# A minibinder against an enamine/imine deaminase

The target was an enamine/imine deaminase from Candidatus Cloacimonadota. Its site comprised a loop running into a helix, a second loop and helix, and a strand leading into a charged loop.

Target sequence: MQSVNTHLAPAAIGPYSQGILMNNTLFISGQLGIDPRTGEMPMSFEAQANLVFNHIKSILDAASMGFAHVVKVTVYLDDMNHFSLLNDIYTRNFSAPFPAREVVEVSRLPKDAMIEIAVIAMK

Starting binder, 91 residues: NPDTLTSEEQSTAVNIGKVYARRSNMSGERKAEVLALAKQGSRDDRALLEASRLVLAHIRANPGDATPEIRKWAVMLERFIPILERQVARQ

A model of the two together, with the target as the first chain:
């Protein structure tokens, strides 16, 4: 079991890793739309979602993987009314065949985020 | 367009309403009211306008509690509210 880390995503500030690589399978912790340089989180859904996908990309890159290796995506939203906006941004990052996906509305996310995404990738 | 919020501005106003209500010193009843209006505001301009007015009024009534972030939100709401008023007036 090997940790995967990058300065291009928010640092782990608790008892977790940004990513864990084991047997060519990468588990990426849920990513929030936080700027890793400033610690600030933008207020719009679109800006947060774009940061989340950028963080996932950076962690994939650190493991020598890409979005094409992602097989499972879990999306947490604070408001399911953003589902259409999620899909618009999502399809800029993934192409067919799409990974398995679940999307769930939750009452609250860490730091009052609007979106959190975790992925599993395999080579 | 000076008469309509962009999609990003609309989502920003909704989020300010939710986050401010959660973090502020509003009464529990007022928090619940603002949270409900802000959530409805993603699809209802009248609800968003009402939430935005309540939040801005509370920020202005509590200047000692305004962080730099809350002051930025107040400036945004001051710009958004007149636009929302015009949107609502057209309905």
């Amino acid at each position: 079991m090997q940790s995967v880390n990058t300065h291009l995503a928010p640092a782990a500030i608790g008892p977790y890793s940004q990513g864990i690589l084991m047997n060519n399978t990468l588990f990426i912790s849920g990513q929030l739309g936080i700027d890793p340089r400033t610690g600030e989180m933008p207020m719009s859904f679109e800006a947060q979602a774009n940061l989340v996908f950028n963080h996932i990309k950076s962690i994939l890159d650190a493991a020598s993987m890409g979005f094409a290796h992602v097989v499972k995506v879990t999306v947490y939203l604070d408001d399911m009314n953003h589902f259409s906006l999620l899909n618009d941004i999502y399809t800029r990052n993934f192409s067919a065949p799409f990974p398995a996906r679940e999307v769930v509305e939750v009452s609250r996310l860490p730091k009052d985020a609007m979106i959190e995404i975790a992925v599993i990738a395999m080579k | 367009n000076p008469d309509t919020l962009t999609s990003e501005e609309q989502s920003t106003a909704v989020n300010i309403g939710k986050v401010y209500a959660r973090r502020s010193n509003m009464s529990g009843e007022r928090k619940a009211e603002v949270l409900a209006l802000a959530k409805q505001g993603s699809r209802d301009d009248r609800a968003l306008l009402e939430a935005s007015r309540l939040v801005l009024a509370h920020i202005r009534a509590n200047p000692g509690d305004a962080t730099p972030e809350i002051r930025k939100w107040a400036v945004m709401l001051e710009r958004f509210i007149p636009i929302l008023e015009r949107q609502v007036a057209r309905q």

All structures and effects described here came from computation rather than experiment.

The binder's first helix ran across the site, with further contacts from its second and fourth helices. Each variant was made from, and compared with, the best design at that point, called the working design.

## Contacts with the target's loops

Carrying S42A, the binder was probably weaker than the working design. Its Ser42, on the second helix, had hydrogen-bonded to target Asn81. Alanine lacks the necessary hydroxyl, a plausible cause, although the variant could not be placed reliably on the target.

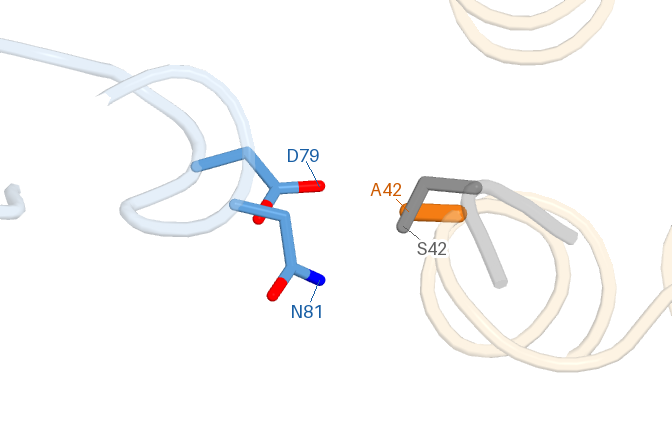
S42A near target Asp79 and Asn81, with the old side chain gray, the new one orange and target residues blue. These views use one predicted model apiece and draw its polar contacts as dashes; some don't hold up in repeat predictions, and the text doesn't count them.

For the R22K variant, predicted affinity declined. Binder Arg22, on the first helix, had formed a salt bridge with target Asp112, hydrogen-bonded to the Ser107 backbone and rested against Arg108 despite their like charges. No dependable structure emerged, but since lysine keeps the charge, arginine's broad guanidinium group may have mattered.

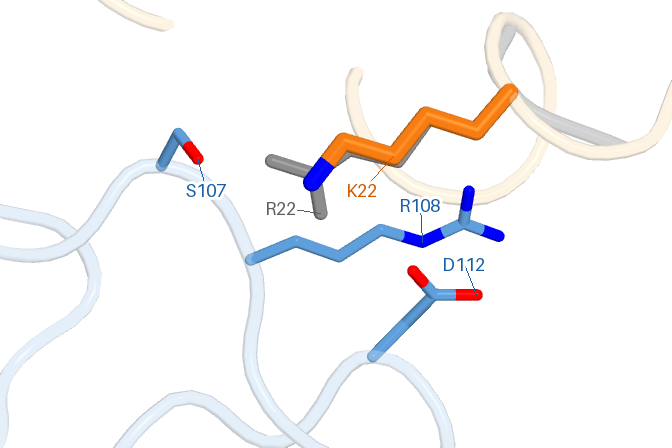
R22K beside target Ser107, Arg108 and Asp112.

The W73F variant brought no predicted gain or loss and was not kept. Both rings, projecting from the binder's fourth helix, lay against target Met43, suggesting that a smaller aromatic side chain sufficed.

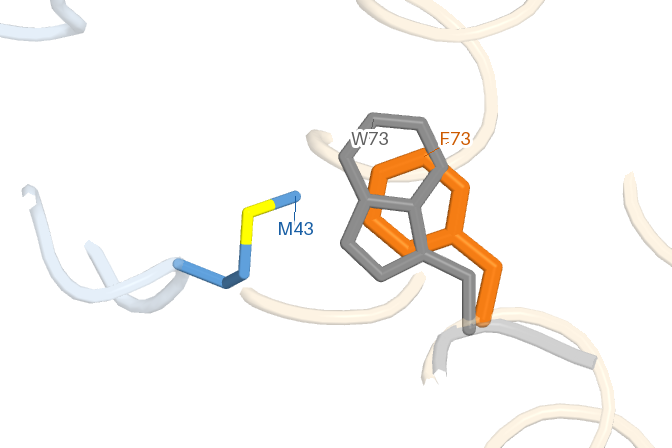
W73F beside target Met43.

Carrying E8K and S42K, the binder was predicted to interact far more weakly, and its placement was uncertain. Binder Glu8, early in the first helix, had sat near the like-charged target Glu46, so lysine might have seemed suitable. The other replacement put a long, charged chain where Ser42 had bonded to target Asn81. Their effects could not be separated.

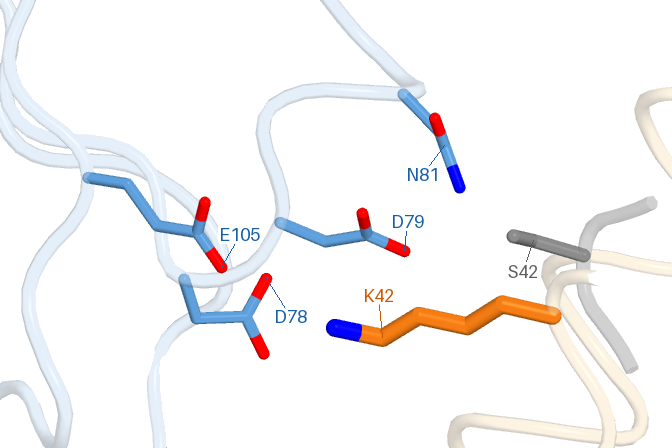
S42K among target Asp78, Asp79, Asn81 and Glu105.

## The middle of the first helix

Under N15M, interaction with the target was expected to be strongly disfavoured. Binder Asn15 had hydrogen-bonded to the backbone of target Met43 while nestling against Met43 and Met114. Methionine matches those neighbours in character but is longer and cannot donate that bond, which may explain why no convincing arrangement was found.

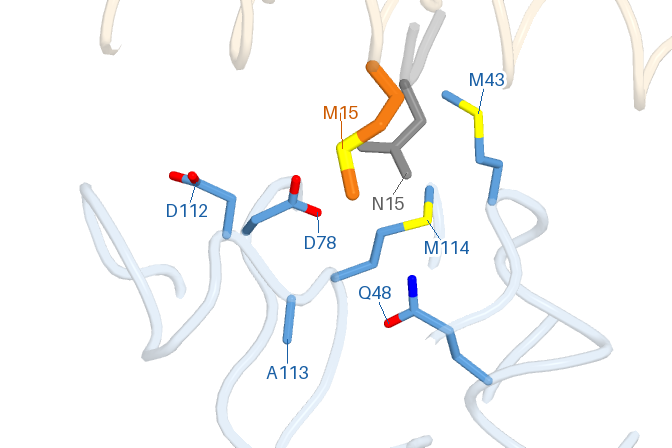
N15M with surrounding target residues, including Met43 and Met114.

With I16H in place, modelled binding was far weaker. Binder Ile16 had made hydrophobic contact with target Met43. Histidine's contacts could not be established, but its polar ring was presumably a poorer partner for methionine.

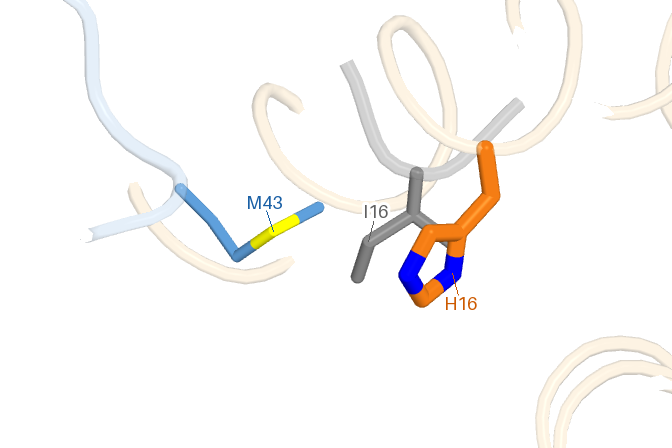
I16H beside target Met43.

Carrying K18N, the binder was probably no different in strength, and lysine stayed. Binder Lys18 had formed salt bridges with target Asp78 and Asp79, whereas asparagine only grazed Asp78. The bridges therefore appeared dispensable.

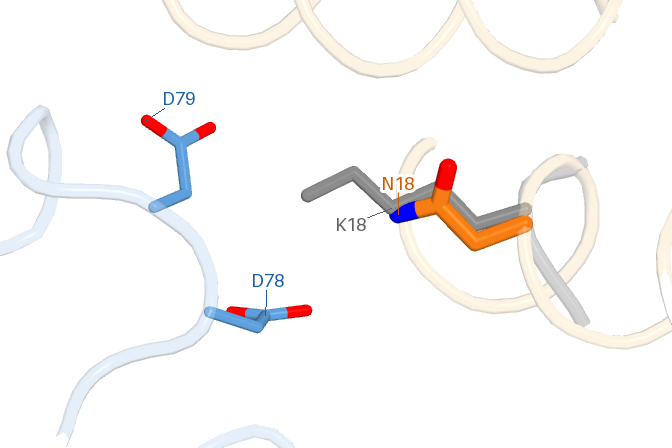
K18N beside target Asp78 and Asp79.

For the K18M variant, computed affinity fell, and no trustworthy pose emerged. Methionine, like asparagine, cannot form those salt bridges, but it also offers no hydrogen-bond donor. Together, the variants suggested that the target's aspartates preferred a polar neighbour, charged or not.

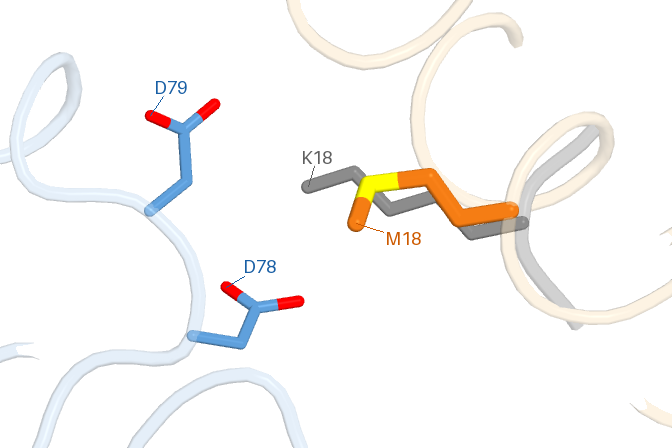
K18M beside target Asp78 and Asp79.

## Along the first helix and its surroundings

The S11N and R23K variant was dropped, with far worse predicted binding and no settled placement. Binder Ser11 had hydrogen-bonded to target Glu46 and the Phe45 backbone. Farther along the helix, binder Arg23 had paired with target Asp112 and bonded to the Lys111 backbone. Both replacements preserved polarity but altered geometry, and either could have been responsible.

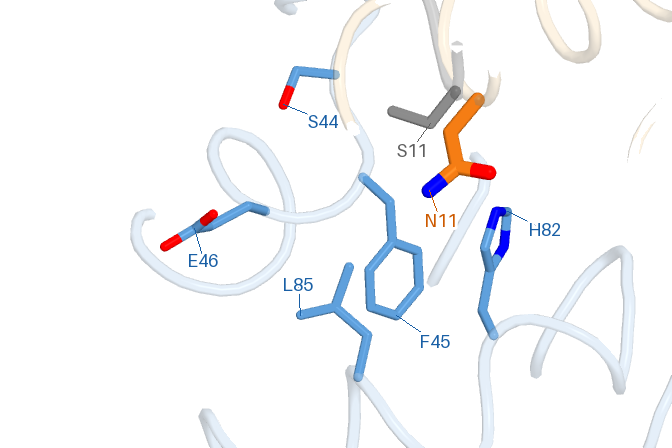
S11N near target Phe45, Glu46 and His82.

Carrying P2D and V14S, the binder formed a stronger predicted interaction and became the working design. Neither position 2, in the opening loop, nor position 14, in the first helix, touched the target consistently before or after. Binder Ser11 gained a hydrogen bond to target His82, perhaps through a shift in seating, but the contacts did not reveal which replacement helped.

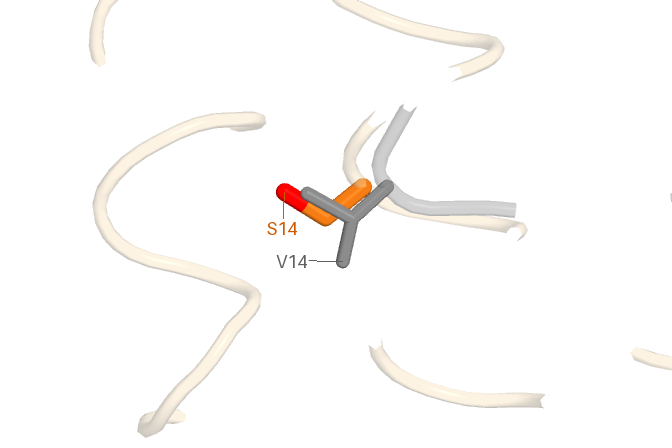
V14S, with no target residue close enough to draw.

Under T12I and W73L, binding was expected to be heavily disfavoured. Binder Thr12 had only brushed target Met43 and Ser44, and isoleucine contacted both more fully. However, Leu73 scarcely reached Met43, and binder Ile16 and Val19 lost their contact with it. A new salt bridge from binder Arg22 to target Asp78 apparently could not compensate for the disrupted packing, which either replacement might have caused.

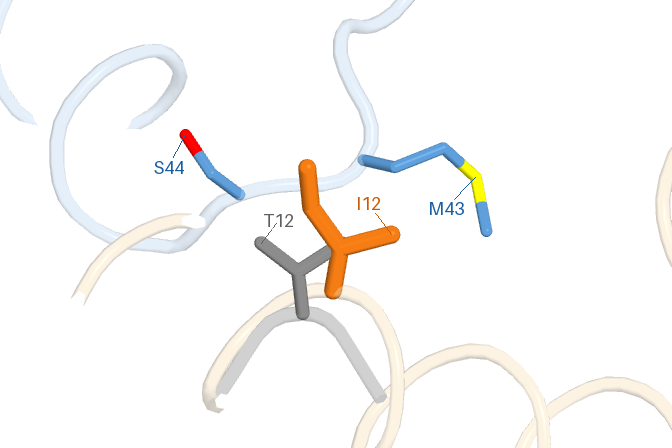
T12I beside target Met43 and Ser44.

With R22L in place, predicted binding was weaker. Leucine still leaned on target Arg108, without the like charge, but gave up the Asp112 salt bridge and Ser107 backbone bond. Elsewhere, binder Arg43 gained a hydrogen bond to target Asn81, while binder Ser11 lost its bond to His82. Alongside R22K, this suggested that neither packing nor charge alone could substitute for arginine.

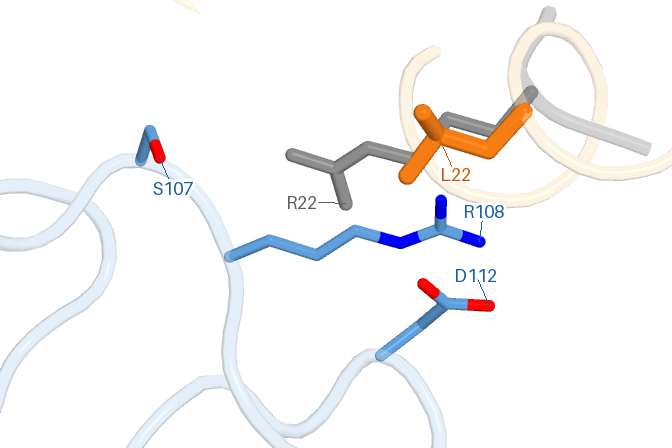
R22L beside target Ser107, Arg108 and Asp112.

Carrying E8H, the binder probably bound about as well, and Glu8 was retained. Glutamate had touched target Glu46 and hydrogen-bonded to its backbone despite their shared charge. Histidine lay against target Glu46 and Leu85, so relief of repulsion may have offset the lost bond.

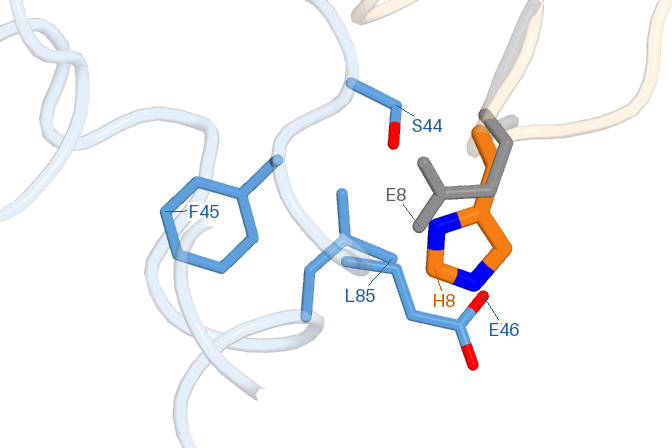
E8H near target Ser44, Phe45, Glu46 and Leu85.

For the S11L variant, predicted affinity declined sharply. The hydrogen bond from binder Ser11 to target His82 gave way to simple packing, although binder Arg23 regained its bond to the target's Lys111 backbone. Hydrophobic bulk seemed a poor exchange for a small hydroxyl.

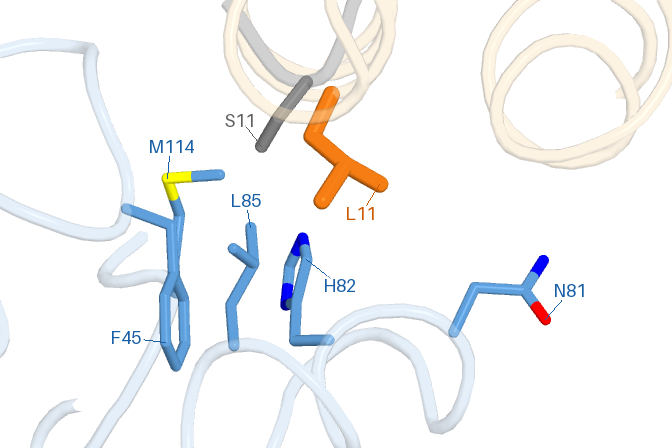
S11L near target Phe45, His82 and Leu85.

The Q10R variant was a keeper, predicted to bind better, and became the working design. Neither glutamine nor arginine at this first-helix position made lasting target contact. However, target Glu46 gained hydrogen bonds from binder Ser7, Ser11 and the Glu8 backbone, and its like-charge contact with Glu8 disappeared. Ser11 also let go of target His82. Added positive charge may have suited this acidic site, but any effect appeared indirect.

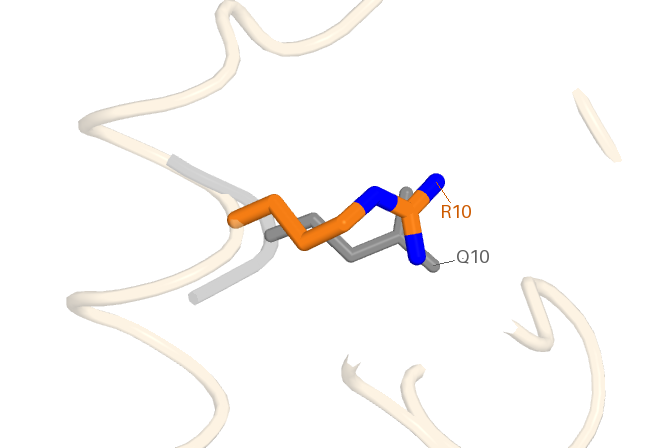
Q10R, with no target residue near enough to show.

Carrying T12I and I70T, the binder formed a weaker modelled interaction. Ile12 again filled out the contact with target Met43 and Ser44, while position 70, on the fourth helix, made no steady contact either way. Binder Val19 gained contact with target Asp112, and binder Arg22 with Ser107 and Arg108, but Ser7 and Glu8 lost their bonds to target Glu46. That trade may have been costly, though T12I was never tested alone.

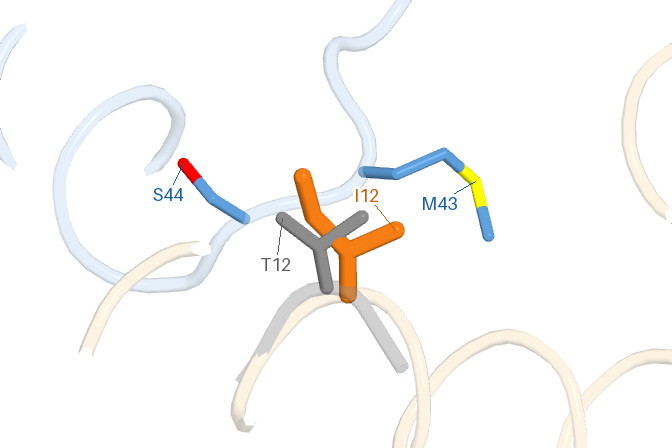
T12I beside target Met43 and Ser44.

Under R23L and R43A, interaction was predicted to be disfavoured. Binder Leu23 lost arginine's salt bridge to target Asp112. On the binder's second helix, Ala43 still touched target Asn81 but no longer hydrogen-bonded to it. Either loss, or the reduced positive charge, could have contributed.

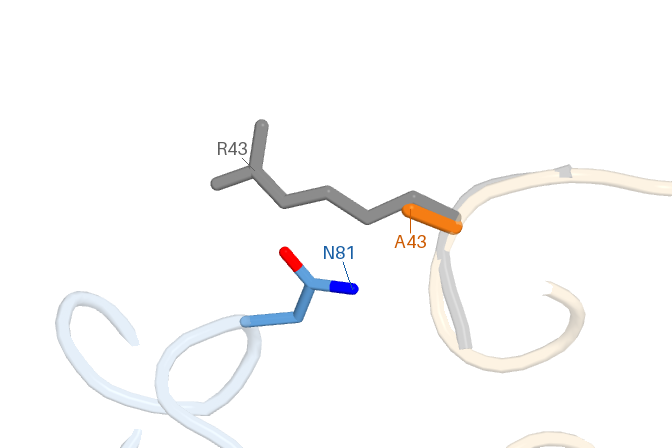
R43A beside target Asn81.

With S11L in the newer working design, computed binding was again far weaker. Binder Ser11 had now been bonding to target Glu46 and the Phe45 backbone, and the leucine variant could not be positioned with confidence. Serine thus seemed important in both arrangements.

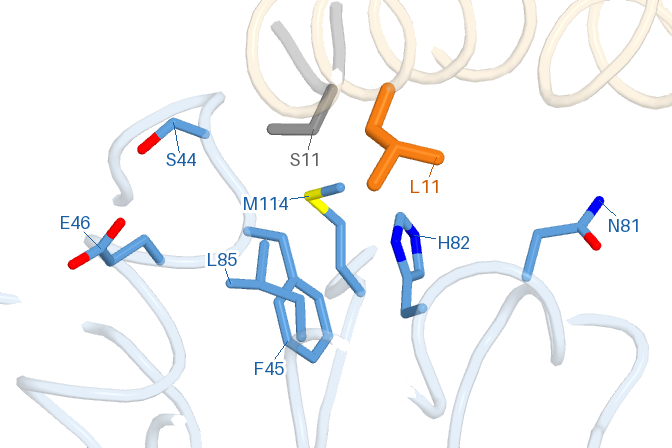
S11L near target Phe45, Glu46, His82 and Leu85.

## The whole interface

The best design carried P2D, Q10R and V14S. It was predicted to bind far better than the start, with a confidently modelled interface, although none of those residues steadily contacted the target.

Final binder: NDDTLTSEERSTASNIGKVYARRSNMSGERKAEVLALAKQGSRDDRALLEASRLVLAHIRANPGDATPEIRKWAVMLERFIPILERQVARQ

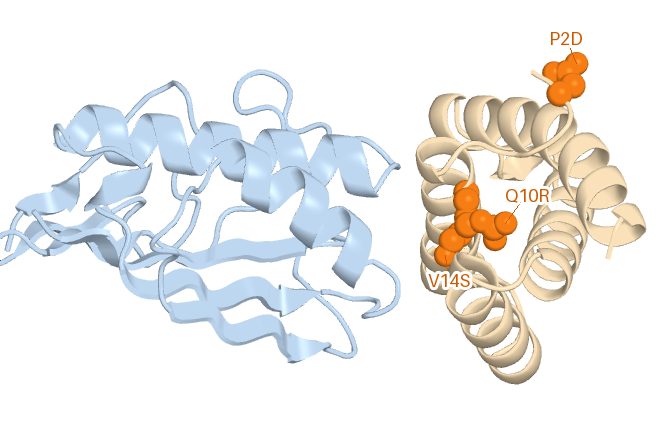
The final complex, with the target pale blue, the binder pale orange and side chains differing from the start as orange spheres.

The predictions favoured hydrophobic packing around target Met43, supplied by binder Ile16, Val19 and an aromatic residue at 73, with Asn15 bonding to the Met43 backbone. Around that centre they favoured small hydroxyls: binder Ser7 and Ser11 at target Glu46, and binder Ser42 at target Asp79 and Asn81. Binder Arg22 and Arg23 paired with target Asp112, Arg43 with target Asn81, and the untested Lys39 with target Glu105. Binder position 18 accepted lysine or asparagine, and position 8 glutamate or histidine.

The predictions argued against bulky hydrophobic residues at binder positions 11, 15 and 18, histidine at 16, alanine at 42, and lysine or leucine at 22. They favoured preserving the direct contacts while varying positions just outside the interface.